Engineer: The target is a bacterial HSP20 family protein: MNYIKIRFGSGFDHSRSCGRSVSDMFGSVNPMFSLGQRRWNPPMDIYETEDEIIILAEIAGVEKENLEIEISHKAIRIHGTRNCNIAMENTTYRLAEIFYGCFERVLFLPTTIDTEKVNASYSNGFLEIHLSKQNHTGIHKVEIQSD

The starting minibinder is: SNYDRLDPTAKMMLIRAIAYDARGAKSKAEVRAVVREFNKENGLGFSQADVDRITDEVWDALQQ

Predicted starting complex, target first:
């Protein structure tokens, strides 16, 4: 079952990119908090094993339907939106350190991946993506191969 | 531009990935060909101006 929208082999869809604009900077009630509420960069790690690339992204509070992953041979784009569920119209901030709004990161991978062998899970606020390496790094100098 | 949308870390990762692919290149023209192929293979939507800028950065990285 696919819990997260994943696209392969197509060009990245930038129509929903987190663009920075003048209105984003001036459209908030509090400029300091508006920058964090309009765009944010989730922390991410990239791990490499012999057979896989593993990406771990800390994106707690992002709903699966607001999360998209686009994957190609050496690049991955992770994007989505984190919404604050607190109604603001009778609310006073006393401390505001959590960033909300859209995020987008493009990661370039140290090796070519097999786009048909991708596994993603989202649990406990972490997105975990397992990407199998394409099995060509050894470059088979095969004299003769019969199928 | 799609290159300008990348954060500084992503730009660094891009330049390193392409530099590795282009490590045997003997000219900027050969680097540009690698950049164009990388752009196409990964569907990154870089413009010609983006490709030229990336080419210069990769070429500079290869000369260090």
């Amino acid at each position: 079952m696919n819990y997260i929208k994943i696209r392969f082999g197509s060009g990245f869809d930038h129509s929903r990119s987190c663009g920075r604009s003048v209105s984003d900077m001036f459209g908030s009630v509090n400029p300091m908090f508006s920058l964090g509420q309009r765009r944010w960069n989730p922390p991410m790690d990239i791990y490499e094993t012999e057979d896989e690339i593993i990406i771990l992204a800390e994106i707690a509070g992002v709903e699966k339907e607001n999360l998209e992953i686009e994957i190609s041979h050496k690049a991955i784009r992770i994007h989505g939106t984190r919404n604050c569920n607190i109604a603001m119209e009778n609310t006073t901030y006393r401390l505001a350190e959590i960033f909300y709004g859209c995020f987008e990161r493009v990661l370039f991978l140290p090796t070519t991946i097999d786009t048909e062998k991708v596994n993603a899970s989202y649990s406990n606020g972490f997105l975990e993506i397992h990407l199998s390496k394409q099995n060509h790094t050894g470059i088979h100098k095969v004299e003769i191969q019969s199928d | 531009s799609n290159y300008d949308r990348l954060d500084p870390t992503a730009k660094m990762m891009l330049i390193r990935a392409i530099a590795y692919d282009a490590r045997g290149a003997k000219s900027k023209a050969e680097v540009r060909a690698v950049v164009r192929e990388f752009n196409k293979e990964n569907g990154l939507g870089f413009s010609q101006a983006d490709v030229d800028r990336i080419t210069d950065e990769v070429w500079d990285a290869l000369q260090q």

Where do they meet?

Analyst: Mainly along the target strand bearing Arg105 and Phe108, and the turn from Ser72 to Ala75. Binder Leu6, Met13, Leu14, Phe38 and Leu44 surround Phe108, while binder Asp7 and Asp21 pair with target Arg105 and Lys74. All structures and outcomes here are computed, not measured.

Engineer: Is binding worse or better with Asn42Tyr in the binder?

Analyst: Far worse, by prediction. Asn42, on helix 2, hydrogen-bonds to target Ser72 and the backbone of His73 and Lys74. Tyrosine has no reliable pose, probably because a bulky ring cannot replace that compact amide.

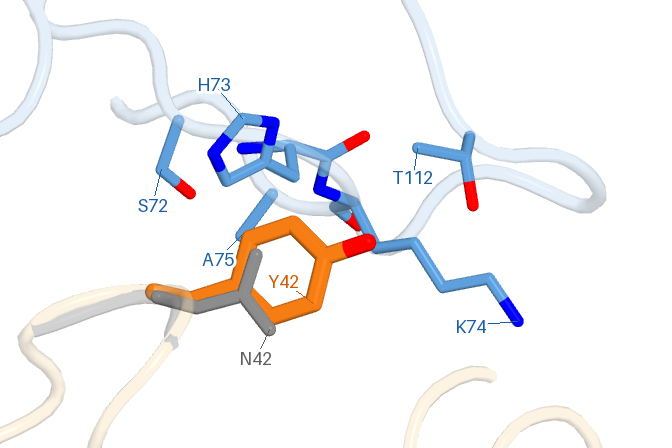
Asn42Tyr by target Ser72 to Ala75, with the old side chain gray, the new one orange and target residues blue. In every panel, a dashed line is a polar contact in that particular model; the description keeps to bonds found in a majority of the models.

Engineer: If we make Asp7Leu/Thr9Asn/Leu14Trp, do we lose affinity?

Analyst: Yes, predicted affinity falls sharply, and the placement becomes uncertain. Leucine cannot keep the salt bridge to target Arg105, which Thr9 only grazes, and tryptophan may crowd target Phe108. The effects can't be separated.

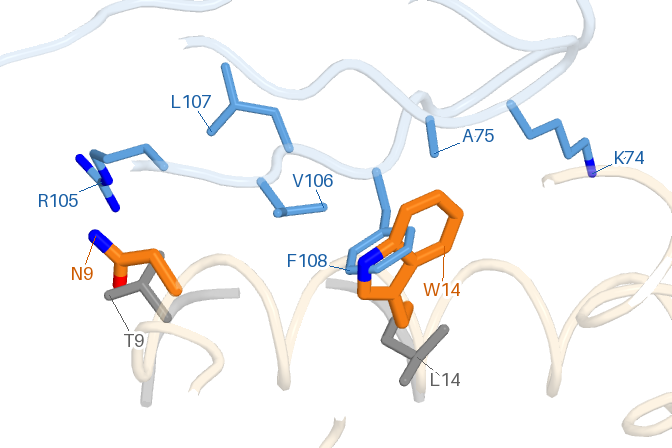
Leu14Trp and Thr9Asn near target Arg105 and Phe108.

Engineer: Rate Arg5Leu/Asp7Asn as positive, negative or null for affinity.

Analyst: Strongly negative in the prediction, with no dependable pose. In the binder's opening loop, Arg5 touches target His14 and hydrogen-bonds to Ser17. Leucine cannot make that bond, and asparagine lacks the charge to pair with target Arg105.

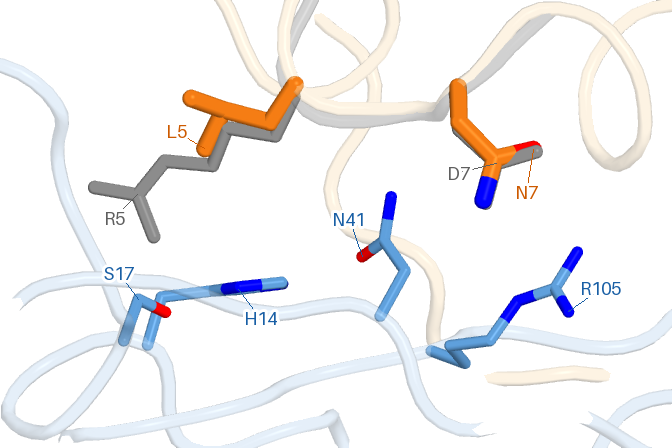
Arg5Leu/Asp7Asn with target His14, Ser17 and Arg105.

Engineer: Tag Tyr20Lys/Gln48Asp as better, worse or a tie.

Analyst: Better, as modelled, and it becomes the incumbent. Tyr20, on helix 1, has no consistent target contact; in a shifted pose, lysine hydrogen-bonds to the backbone of target Pro110. Position 48, on helix 3, has no consistent contact either way. Lysine is the likelier contributor, though it isn't tested alone.

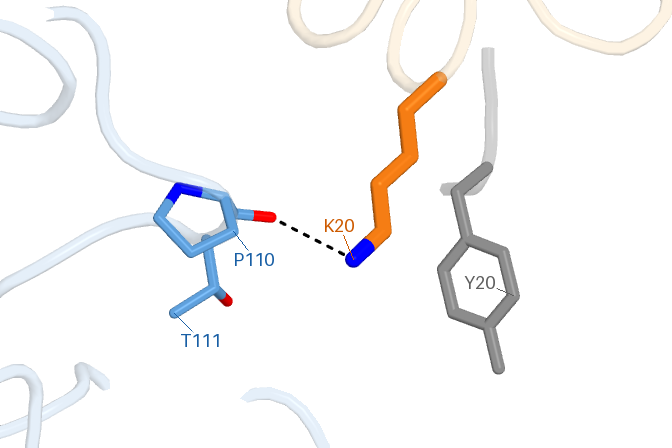
Tyr20Lys beside target Pro110 and Thr111.

Engineer: Is Leu44Val an upgrade?

Analyst: No, more of a predicted sidegrade, so the incumbent stays. The shorter loop residue keeps target Phe108 but loses Phe26. The binder shifts and picks up contacts with target Phe12, Ser17 and Ile46, which may compensate.

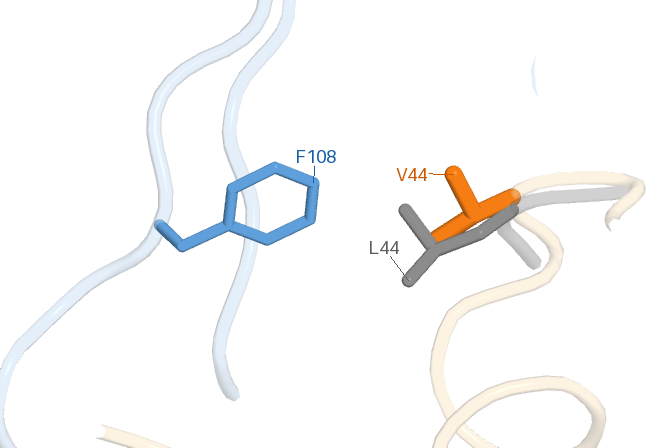
Leu44Val next to target Phe108.

Engineer: Suppose Met12Gln/Met13Leu/Leu44Val were present. Would this be a poorer binder?

Analyst: No, a better one by prediction, and our new incumbent. Position 12 has no stable contact before or after. Met13 rests on target Phe108, whereas Leu13 brushes it along with Ile46 and Leu107. The pose moves, adding hydrogen bonds from the backbone of binder Gly43 and Val44 to target Phe12 and His14, and from Asn42 to target His73. Since valine alone ties, the helix 1 replacements probably contribute, perhaps together with it.

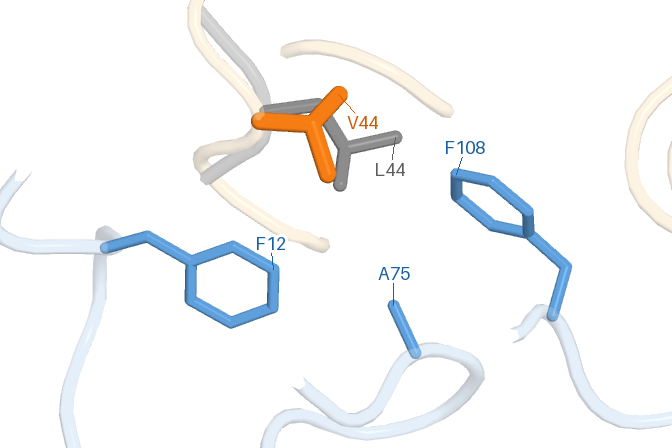
Leu44Val among target Phe12, Ala75 and Phe108.

Engineer: Does Lys20Trp/Asn42Gln make binding worse or better?

Analyst: Worse, the prediction says. Tryptophan gives up the bond to target Pro110. Glutamine keeps the hydrogen bonds to the target turn but no longer nestles against Ser72 and Ala75. Either loss could matter.

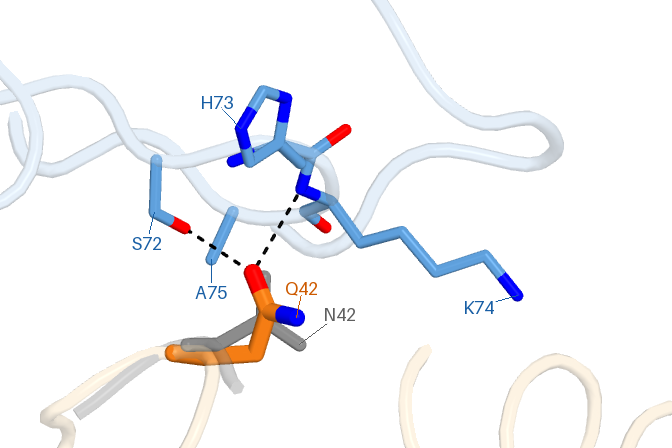
Asn42Gln at target Ser72, His73, Lys74 and Ala75.

Engineer: Do we lose affinity with Leu14Ile?

Analyst: Yes, a large loss is predicted, with no trustworthy pose. Leu14 lies against target Phe108. Isoleucine is just as hydrophobic but branches nearer the backbone, which may spoil the fit or strain helix 1.

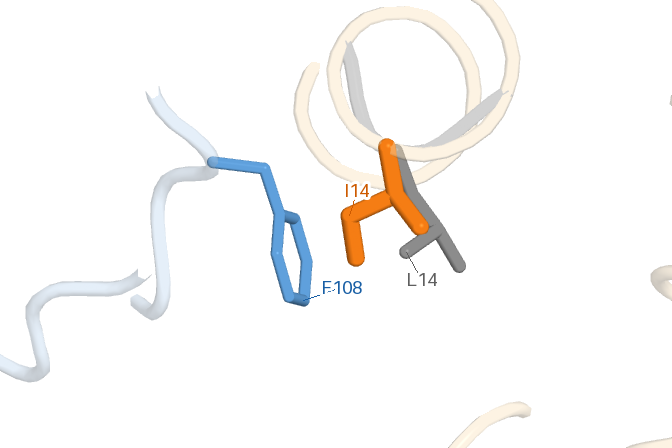
Leu14Ile beside target Phe108.

Engineer: Is Asp21Thr/Val44Glu positive, negative or null?

Analyst: Most likely very negative; the modelled binder finds no settled position. Threonine removes helix 1's salt bridge to target Lys74, and glutamate brings a charge to where valine covers target Phe108. Both are plausible costs.

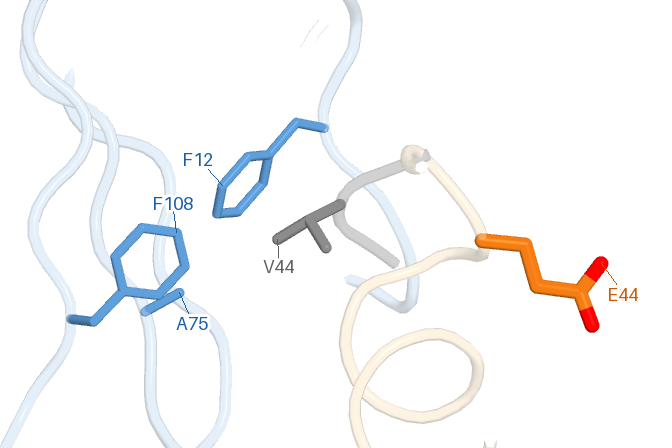
Val44Glu with target Phe12, Ala75 and Phe108.

Engineer: Better, worse or tie for Thr9Gln/Asp21Met/Asn42Trp?

Analyst: Much worse, as computed, and the pose is unreliable. Thr9 has little contact to lose, but methionine cannot form a salt bridge with target Lys74, and tryptophan seems too large for Asn42's place against the turn.

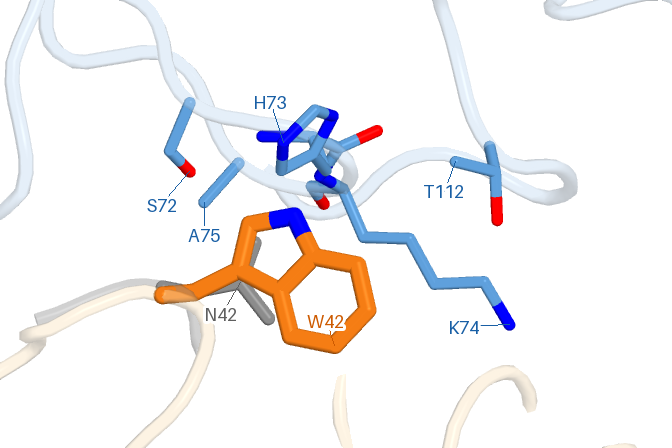
Asn42Trp by target Ser72 to Ala75.

Engineer: Would Leu14Phe/Lys20Gln/Asp21Ser be an upgrade?

Analyst: No, a steep predicted downgrade, without a convincing pose. It enlarges the side chain facing target Phe108 and neutralizes the residues that reach target Pro110 and Lys74. No single culprit can be named.

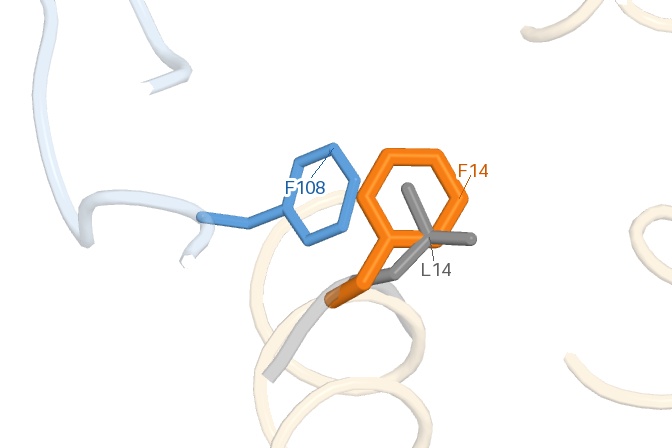
Leu14Phe next to target Phe108.

Engineer: With Pro8Ile/Leu13Val/Phe38Tyr, would it bind more poorly?

Analyst: Yes, far more poorly by prediction, and its position is unresolved. Pro8 has no regular target contact but may help start helix 1. Valine shortens Leu13's already light reach, and tyrosine adds a hydroxyl where Phe38 meets target Lys74 and Phe108.

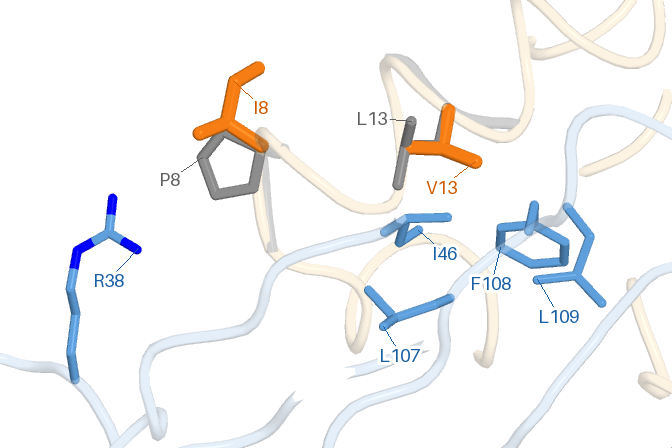
Leu13Val and Pro8Ile near target Ile46, Leu107 and Phe108.

Engineer: Worse or better with Leu13Phe/Asn42Leu?

Analyst: Predicted to be far worse, with no firm placement. Phenylalanine adds bulk near target Ile46, Leu107 and Phe108. Leucine is roughly asparagine's size, but its side chain cannot hydrogen-bond to the target turn.

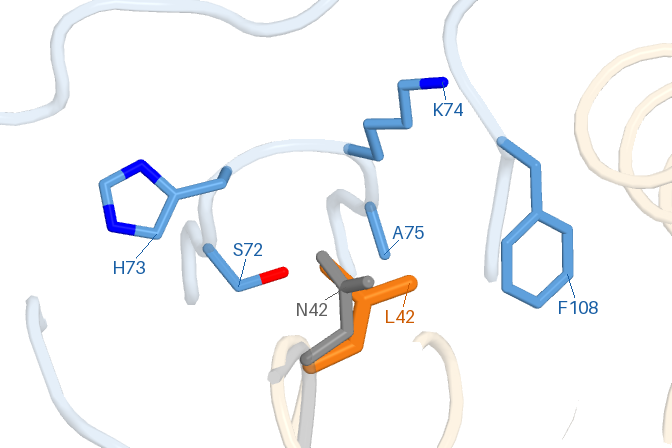
Asn42Leu at target Ser72 to Ala75.

Engineer: If we make Ala10Ser, does affinity drop?

Analyst: No, we gain predicted affinity, and this becomes the incumbent. Ala10, on helix 1, only skims target Val106 and Phe108; serine hydrogen-bonds to the Val106 backbone. The pose shifts and the bonds to target Phe12, His14 and His73 disappear, so satisfying the strand's backbone apparently outweighs them.

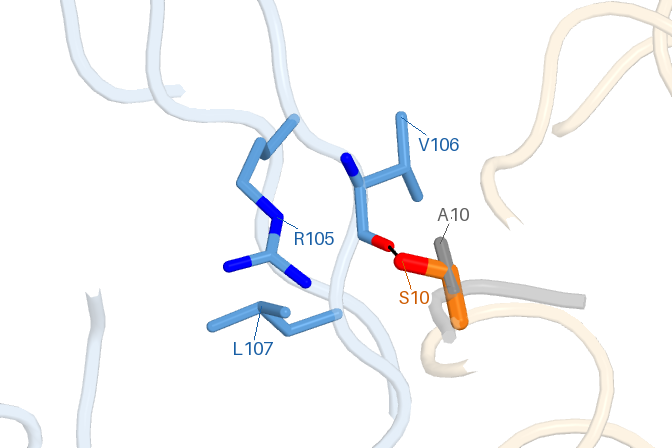
Ala10Ser alongside target Arg105, Val106 and Leu107.

Engineer: How would you rate Phe38Leu for affinity?

Analyst: Heavily negative, as modelled. Phe38, on helix 2, leans against target Lys74 and Phe108. With leucine the binder moves, and that residue meets target Phe8 instead. The ring seems needed to hold this site.

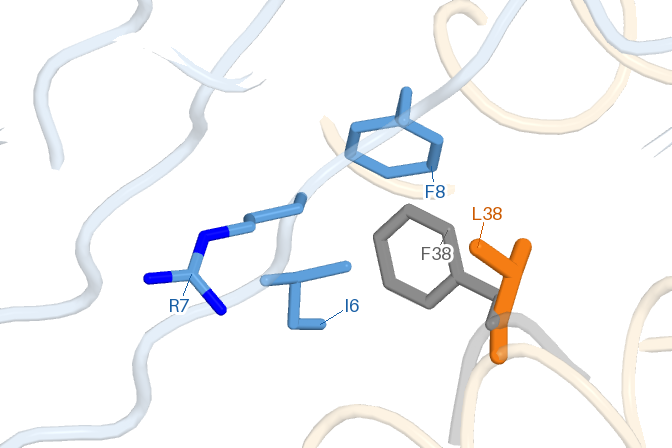
Phe38Leu with target Ile6, Arg7 and Phe8.

Engineer: Which tag does Phe46Trp get: better, worse or tie?

Analyst: Worse, by a wide predicted margin. This loop residue goes from grazing target Phe108 to pressing against it, but the pose shifts and binder Val44 loses that ring. New contacts with target His14 and Ser17 apparently don't make up for the rearrangement.

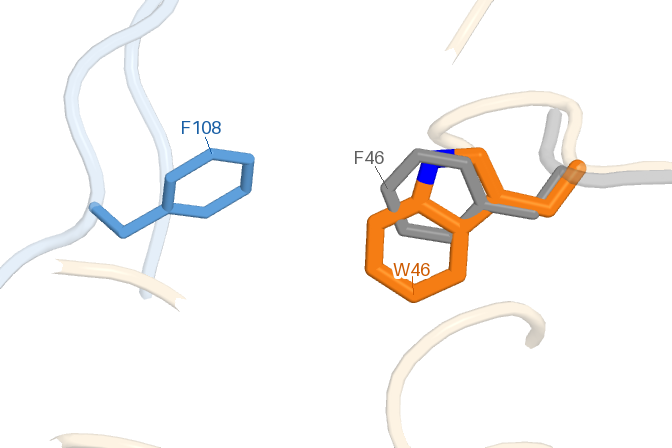
Phe46Trp beside target Phe108.

Engineer: Is Leu6Phe/Leu14Phe an upgrade?

Analyst: No, a major downgrade in the prediction. Phe6 adds target Ala75 and Leu107 to leucine's Val106 and Phe108 contacts, and Phe14 still meets Phe108. But the binder shifts: Asp7 gains a backbone bond to target Val106, while Ser10, Lys20 and Asp21 lose their polar links. The added bulk seems to push them out of register.

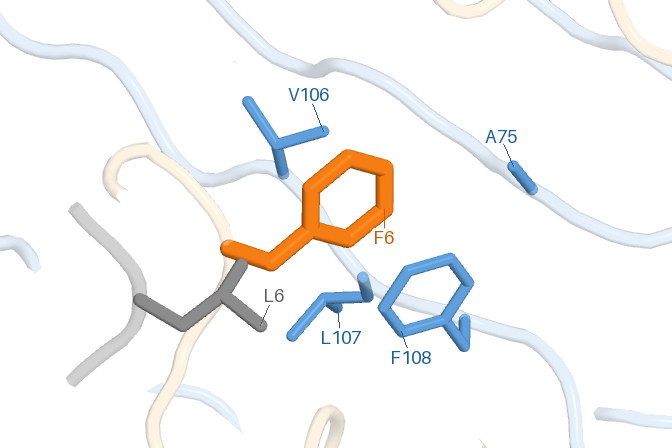
Leu6Phe among target Ala75, Val106, Leu107 and Phe108.

Engineer: Suppose we had Asp7Lys/Asp21Asn. A poorer binder?

Analyst: Yes, it is expected to be much poorer, with no credible pose. Lysine puts a like charge by target Arg105, and asparagine removes the countercharge to target Lys74.

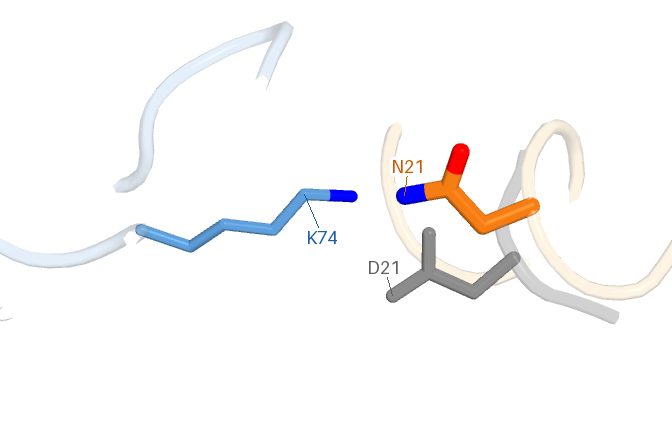
Asp21Asn next to target Lys74.

Engineer: Which design comes out best?

Analyst: The incumbent, carrying Ala10Ser/Met12Gln/Met13Leu/Tyr20Lys/Leu44Val/Gln48Asp. It is predicted to bind far better than the start, with a confidently modelled interface: SNYDRLDPTSKQLLIRAIAKDARGAKSKAEVRAVVREFNKENGVGFSDADVDRITDEVWDALQQ

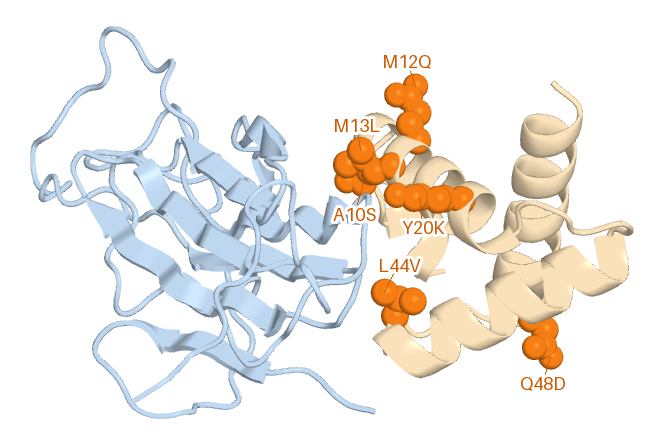
The final complex, target pale blue and binder pale orange, with side chains that differ from the start as orange spheres.

Engineer: What does this target want from a binder?

Analyst: The predictions favor a closely fitted hydrophobic collar around target Phe108: leucines at binder positions 6, 13 and 14, phenylalanine at 38, and valine or leucine at 44. Around it they favor Ser10 and Lys20 bonding to the backbone of target Val106 and Pro110, and Asn42's small amide at the Ser72 turn. Asp7 and Asp21 match target Arg105 and Lys74, though neither is replaced alone. Binder Arg5 also pairs with target Glu104, despite lying near the like charge of Arg77.

They disfavor removing those acids, larger or nonpolar residues at 42, isoleucine at 14, leucine at 38, and extra aromatic bulk around Phe108, where more contact can come with weaker predicted binding.